# Recognition of replication termination protein by a helical minibinder

A tyrosine on one helix of replication termination protein marked the site in this study, with leucines and other aromatic residues nearby. The same helix began with a cluster of polar residues, and neighbouring strands offered charged side chains and exposed backbone.

Target sequence: MKEEKRSSTGFLVKQRAFLKLYMITMTEQERLYGLKLLEVLRSEFKEIGFKPNHTEVYRSLHELLDDGILKQIKVKKEGAKLQEVVLYQFKDYEAAKLYKKQLKVELDRCKKLIEKALSDNF

Starting binder, 77 residues in three helices: SEEEREEALREFAEEGREIIEEILEEFEAEGNDDLEEKEMVLENALEFIAESREARELARELVREAMARAREAQAAQ

Predicted structure:
């Protein structure tokens, strides 16, 4: 059996790309902190039946940190001596914007592919 | 209060152990035995939900314990 040795371009956008997109948007909205992140993301995709798991969520977050798009800030709450939360903020917002712009090109292509399949066969 | 602090840490530990178990099950389902990646994911997950310095210190202990067991299980294969 012959198989293509070289990795081909994915048919659709990868799960991590979707998750990173949402995390970037949540960071723009100052909502990426102290949440039950998995529950929030699952709620976004509930109607479609997409259920990211813990591992993919935190891999996505790590990649944004490792790529220098996000950074962690530890903030001590005044008046709550023992409370300290981790905030996620942009380290390089221009890189975040470029990521979203490039992903939009891929998403538009995937949309056209799916729409063609639905139109041709249904 | 001291009672509220102790209860908060106990609740964090219970939630943390549940998340650790779920993540390790997810790695097993993938067939992924990369110990370094397991540790990174566990650390990120628990740090994200920790709301105090004490909780983060406990998170490190929970992850260390989980990784020790994962290393033993992998070595016994």
């Amino acid at each position: 059996m012959k198989e293509e040795k070289r990795s081909s371009t994915g048919f659709l956008v990868k799960q991590r790309a979707f998750l990173k997109l949402y995390m970037i948007t949540m960071t723009e909205q100052e909502r990426l902190y102290g949440l039950k992140l998995l529950e929030v993301l699952r709620s976004e995709f509930k109607e479609i039946g997409f259920k990211p798991n813990h591992t993919e969520v935190y891999r996505s977050l790590h990649e944004l940190l490792d790529d220098g798009i996000l950074k962690q800030i530890k903030v001590k709450k005044e008046g709550a001596k023992l409370q300290e939360v981790v905030l996620y903020q942009f380290k390089d917002y221009e890189a975040a914007k470029l990521y979203k712009k490039q992903l939009k090109v891929e998403l538009d292509r995937c949309k056209k592919l799916i729409e063609k399949a639905l139109s041709d066969n249904f | 209060s001291e009672e509220e602090r102790e209860e908060a840490l106990r609740e964090f530990a219970e939630e943390g152990r549940e998340i650790i178990e779920e993540i390790l099950e997810e790695f097993e389902a993938e067939g992924n035995d990369d110990l370094e990646e397991k540790e990174m994911v566990l650390e990120n997950a628990l740090e994200f939900i920790a709301e105090s310095r004490e909780a983060r210190e406990l998170a490190r202990e929970l992850v260390r314990e989980a990784m020790a067991r994962a290393r033993e299980a992998q070595a016994a294969q």

At the outset, binder helix 1 lay against target N53, H54 and T55. Helix 2 covered the tyrosine, Y58, and its neighbours, while the following loop and helix 3 met the target strand at E84. All structures and outcomes described here were computed, and none was checked by experiment. Each step made one or two swaps in the incumbent, the best design up to that point.

## 1. V41L

For the V41L variant, the predicted strength of binding shrank. The valine on binder helix 2 had rested against target T55, whereas the longer leucine reached Y58 and R59 instead. Binder F27 also lost T55, and the contacts of binder F48 shifted, suggesting that the extra bulk disturbed its neighbours. Valine stayed.

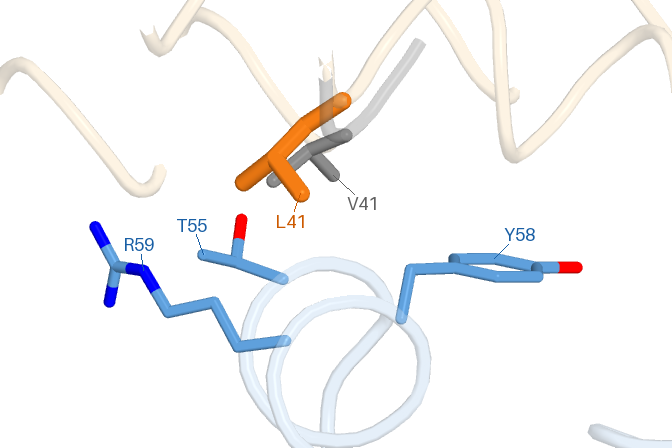
V41L beside target T55, Y58 and R59, with the old side chain gray, the new one orange and target residues blue. Here and below, any dashes link polar atoms that lie close in one sampled model; the text goes by what most predictions agree on, which may be fewer bonds.

## 2. E51K

The model suggested that E51K enhanced recognition of the target, and this variant became the incumbent. The binder loop residue kept its backbone hydrogen bond to target E84 and added contact with V85. Removing a negative charge near the acidic E84 may have helped.

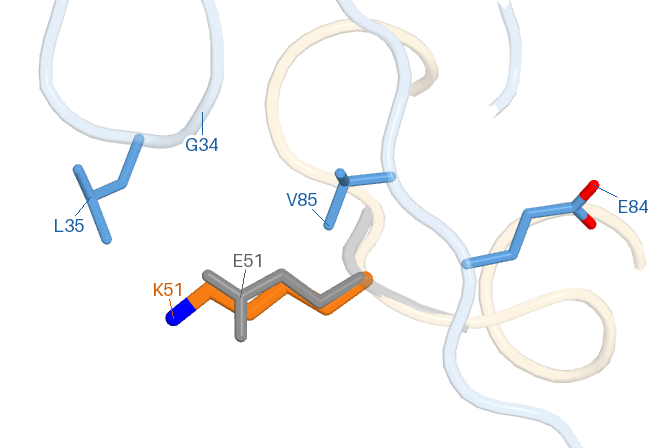
E51K with target G34, L35, E84 and V85.

## 3. N44T

Swapping in N44T was predicted to give a stronger binder, and the swap was kept. The asparagine on helix 2 had touched target Y58 alone, while threonine also met L61 and H62. Its methyl-bearing branch probably suited this partly nonpolar surface better than an amide did.

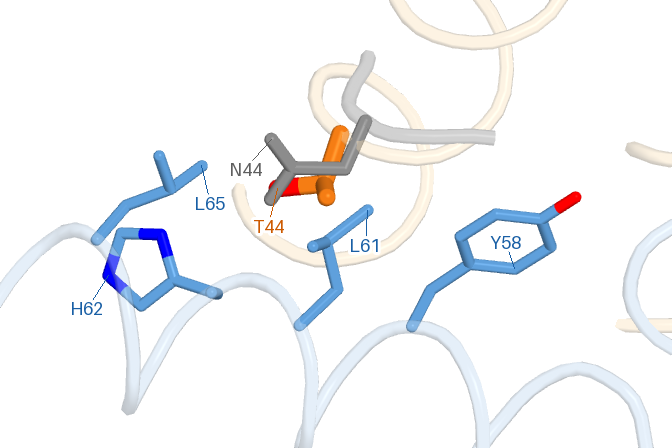
N44T with target Y58, L61, H62 and L65.

## 4. E47S

The binder bearing E47S was expected to hold the target less well than the incumbent and was set aside. The glutamate on helix 2 had only grazed target Q72, V86 and Y88. Serine gained a hydrogen bond to Q72, while binder R56 lost contact with target K74. These changes did not clearly explain the decline.

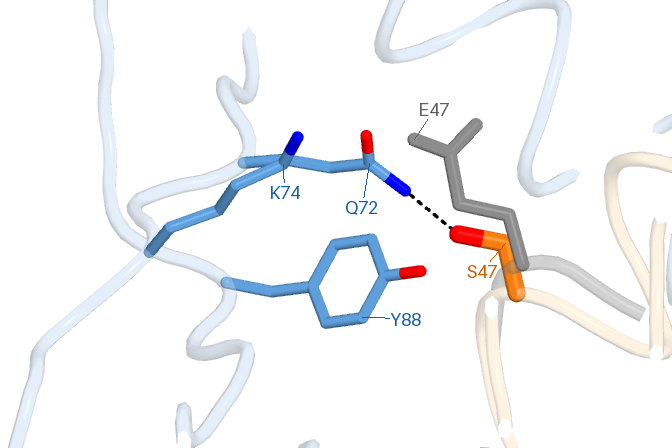
E47S with target Q72, K74 and Y88.

## 5. F27Y

With F27Y, the computed strength of binding persisted at about the same level, so the incumbent stood. The ring on helix 1 stayed against target T55 and now also touched R59, forming a hydrogen bond with it. Losses elsewhere, including the hydrogen bond from binder E22 to target H54, may have offset that gain.

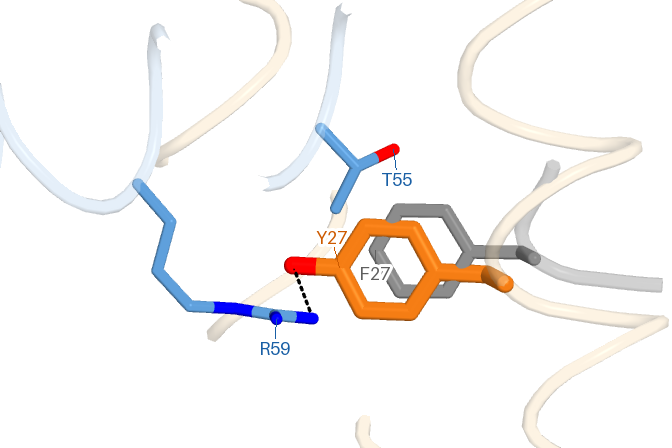
F27Y with target T55 and R59.

## 6. E26Y and R53K

The model suggested that E26Y and R53K together greatly hindered recognition, and both were dropped. Binder E26, on helix 1, had hydrogen-bonded to the backbone of target H54 and T55 and to the T55 side chain. Carboxylates suit such helix starts, where backbone NH groups lack partners. Binder R53, on helix 3, had lain near the like-charged target K76. The variant could not be placed reliably, so its contacts were unknown and neither swap could be blamed alone.

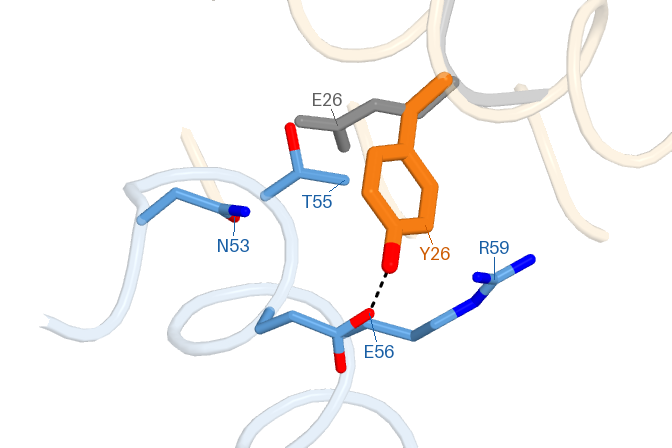
E26Y with target N53, T55, E56 and R59, the old binder superimposed on the new pose.

## 7. M40H and F48Q

Introducing M40H and F48Q on helix 2 left a far weaker binder in the prediction, and neither was kept. Histidine preserved the methionine's contact with target H62 and added a hydrogen bond. Binder F48 had nestled among target L32, Y33, L37, Y58, L61 and Y88, but glutamine reached only G34 and Y58, hydrogen-bonding to the latter. Poor filling of this hydrophobic pocket was the likely cause, although the swaps were not separated.

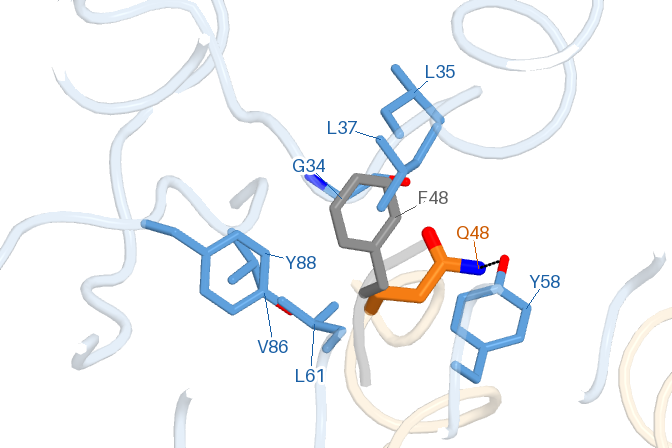
F48Q with target G34, L35, L37, Y58, L61, V86 and Y88.

## 8. N32S and K51I

The binder carrying N32S and K51I, both in loops, was predicted to stick about as well as the incumbent, which remained. Serine gave up a faint contact with target R59. Isoleucine merely brushed target E84 and V85 and lost the backbone hydrogen bond to E84, but binder R53 formed one, perhaps in compensation.

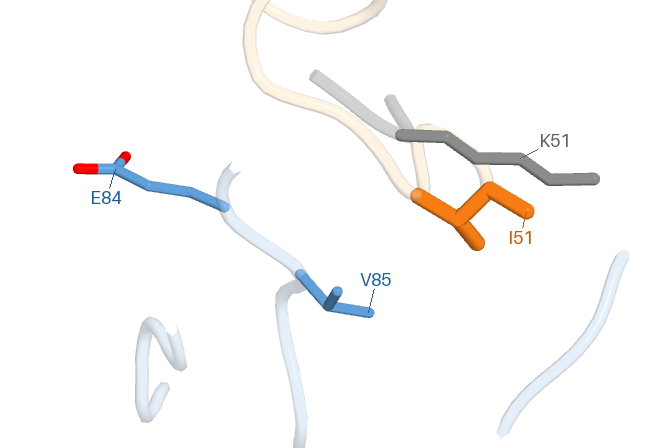
K51I with target E84 and V85.

## 9. T44P

For the T44P variant, modelled binding strength fell sharply, and threonine was retained. Proline still touched target Y58 but lost L61 and H62, while binder F48 came away from target Y58 and L61. Lacking a backbone NH, proline probably distorted helix 2, spreading the damage a turn along it.

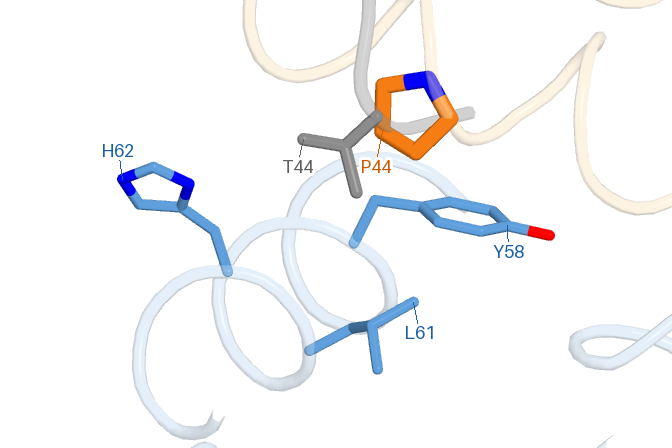
T44P with target Y58, L61 and H62.

## 10. E30Q

The model indicated that E30Q slightly hindered recognition, so it was not adopted. The glutamate on helix 1 had formed a salt bridge with target R59 while lying close to the acidic E56. Glutamine only skimmed target N53 and E56. Neutralizing the charge removed both attraction and repulsion, and the attraction seemed to have been worth a little more.

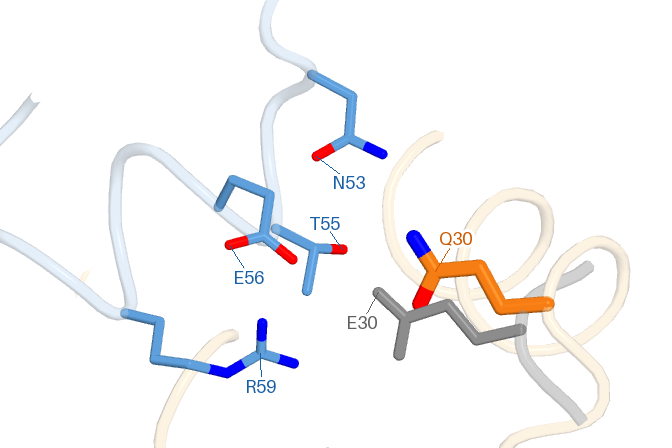
E30Q with target N53, T55, E56 and R59.

## 11. E47T

Swapping in E47T gave a slightly stronger predicted binder, which became the incumbent. Like glutamate, threonine made only glancing contact with target Q72, V86 and Y88. The contacts did not explain the gain, or why threonine fared better than serine at this edge of the interface.

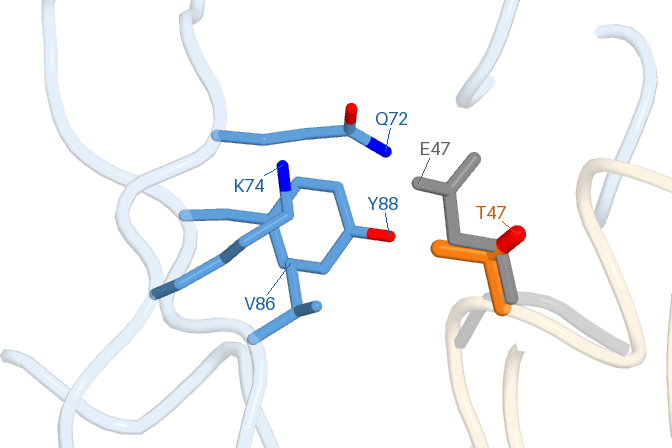
E47T with target Q72, K74, V86 and Y88.

## 12. K51I and R53E

With K51I and R53E, the binder was expected to adhere about as well as the incumbent, and the pair was not carried forward. The new glutamate formed a salt bridge with target K74 but also approached the like-charged E84. Isoleucine loosened the contact with target V85, and binder positions 51, 52 and 56 lost hydrogen bonds to the E84 backbone. New contacts, including binder L9 against target L82, may have balanced these losses.

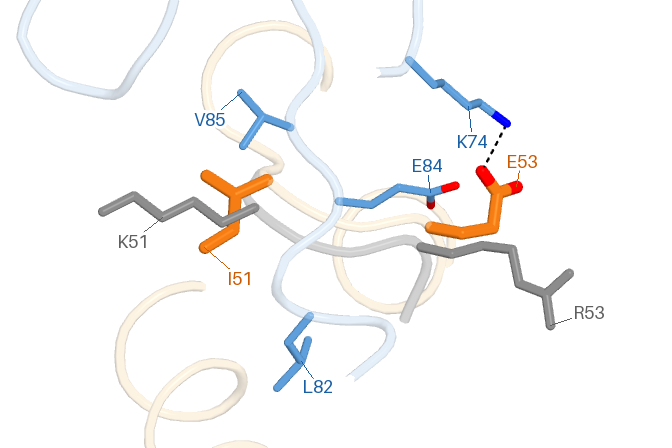
K51I and R53E with target K74, L82, E84 and V85.

## 13. E26D and R53V

For the variant with E26D and R53V, computed binding weakened, and both swaps were discarded. Aspartate hydrogen-bonded to target N53 and T55 but no longer to the backbone of H54 and T55. Valine settled against target E84, which arginine had scarcely reached. The shorter acid plausibly fell short of the helix start, though a cost from valine could not be excluded.

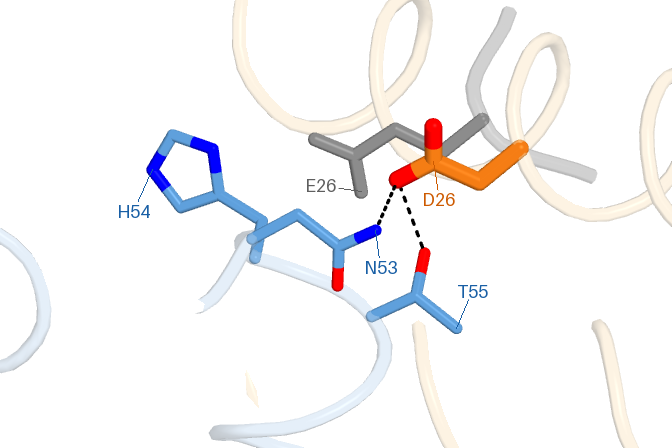
E26D with target N53, H54 and T55.

## 14. E37D

The model suggested that E37D had little effect on recognition, and glutamate stayed. Either acid on binder helix 2 formed a salt bridge with target R59. A flexible arginine could presumably accommodate the shorter partner.

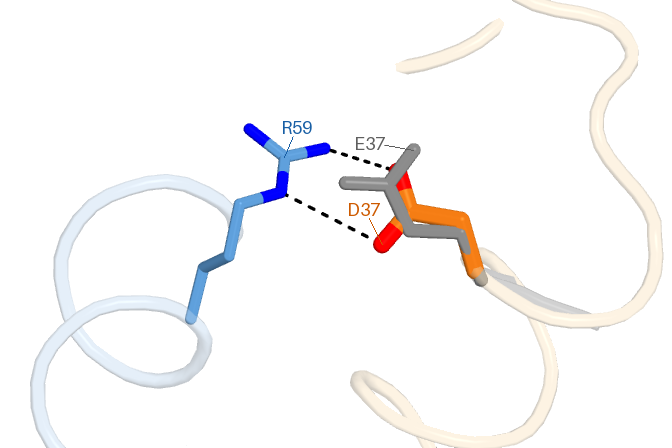
E37D with target R59.

## 15. E14A and V63I

Swapping in E14A and V63I was predicted to strengthen binding, and both entered the incumbent. Neither position, on helices 1 and 3 respectively, touched the target consistently before or after, so the contacts offered no explanation. Alanine's preference for helices or altered packing within the binder might have contributed, but the two swaps were never tried apart.

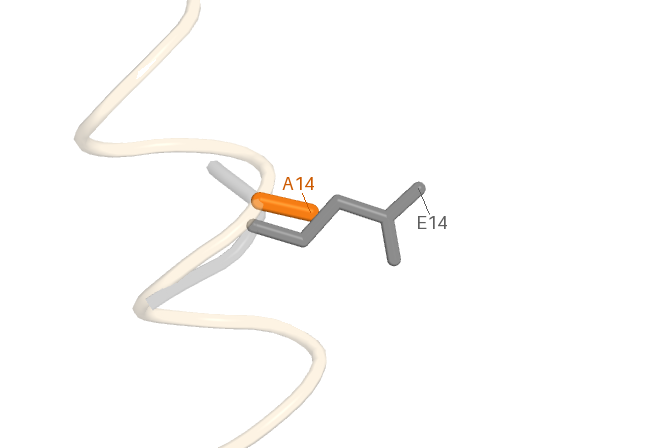
E14A, with no target residue near enough to be drawn.

## 16. E26L

The binder bearing E26L was predicted to stick far less well than the incumbent and was rejected. Leucine touched only target N53, losing the glutamate's packing and hydrogen bonds at H54 and T55. This single swap isolated position 26, supporting the inference from steps 6 and 13 that the target's helix start favored a carboxylate with sufficient reach.

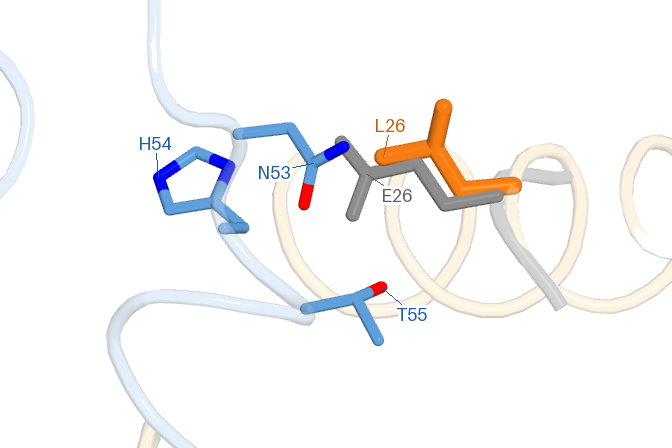
E26L with target N53, H54 and T55.

## 17. K51P

For the K51P variant, predicted binding strength held about steady, and lysine remained. Proline lost the backbone hydrogen bond to target E84 and lay loosely beside Q83, E84 and V85. This tolerance, also seen in the isoleucine variants, suggested that step 2 owed more to removing glutamate than to adding lysine.

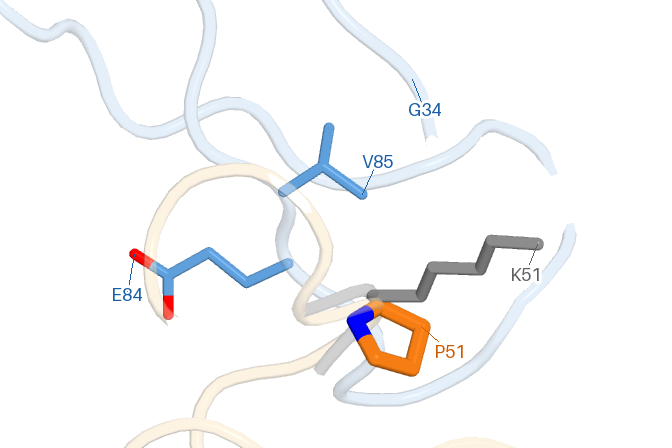
K51P with target G34, E84 and V85.

## 18. F48M

In the model, F48M left recognition essentially unchanged, and the incumbent kept phenylalanine. Methionine retained contact with target L32, Y33, L35, L37, Y58 and Y88, losing L61 but gaining a backbone hydrogen bond to G34. Set beside the glutamine variant, this implied that the pocket needed nonpolar bulk more than an aromatic ring.

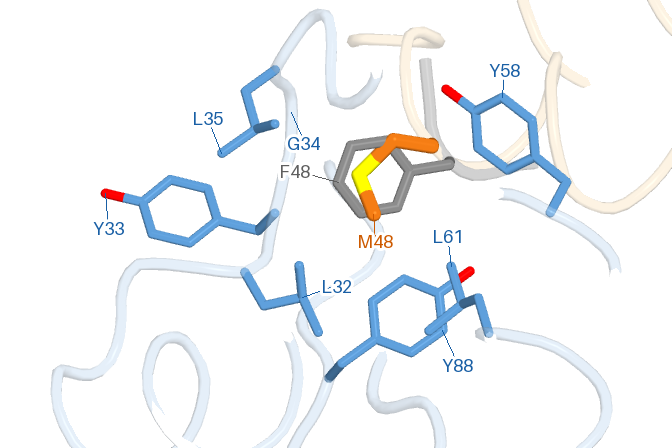
F48M with target L32, Y33, G34, L35, Y58, L61 and Y88.

## The final design

The best design was the incumbent from step 15, carrying E14A, N44T, E47T, E51K and V63I. It was predicted to bind far better than the starting design, and its interface was modelled with confidence.

Final sequence: SEEEREEALREFAAEGREIIEEILEEFEAEGNDDLEEKEMVLETALTFIAKSREARELARELIREAMARAREAQAAQ

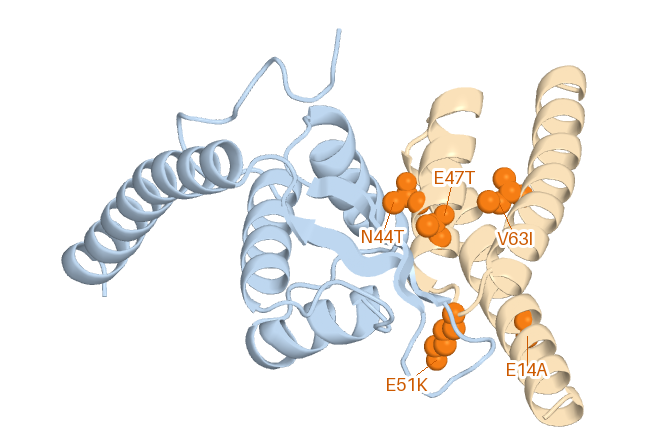
The whole final complex, with the target pale blue, the binder pale orange and side chains that differ from the start as orange spheres.

## What the target asked of a binder

The predictions favored two anchors on the binder. One was glutamate at position 26, long enough to hydrogen-bond to the backbone of target H54 and T55. The other was a large nonpolar side chain at 48, phenylalanine or methionine, in the pocket beside target Y58. Between them, compact branched residues did best: valine at 41 against target T55, and threonine at 44 against Y58, L61 and H62.

Around this core, the predictions slightly favored an acid at binder position 30 and accepted either acid at 37, both facing target R59. Threonine had a small advantage at 47. Lysine outperformed glutamate in the otherwise tolerant loop position 51, and A14 with I63 helped as a pair away from the interface.

The changes to avoid, by these predictions, were replacing the glutamate at 26, putting proline at 44, leucine at 41 or serine at 47, and probably making position 48 polar. An added hydrogen bond or salt bridge at the rim did not by itself promise a better design.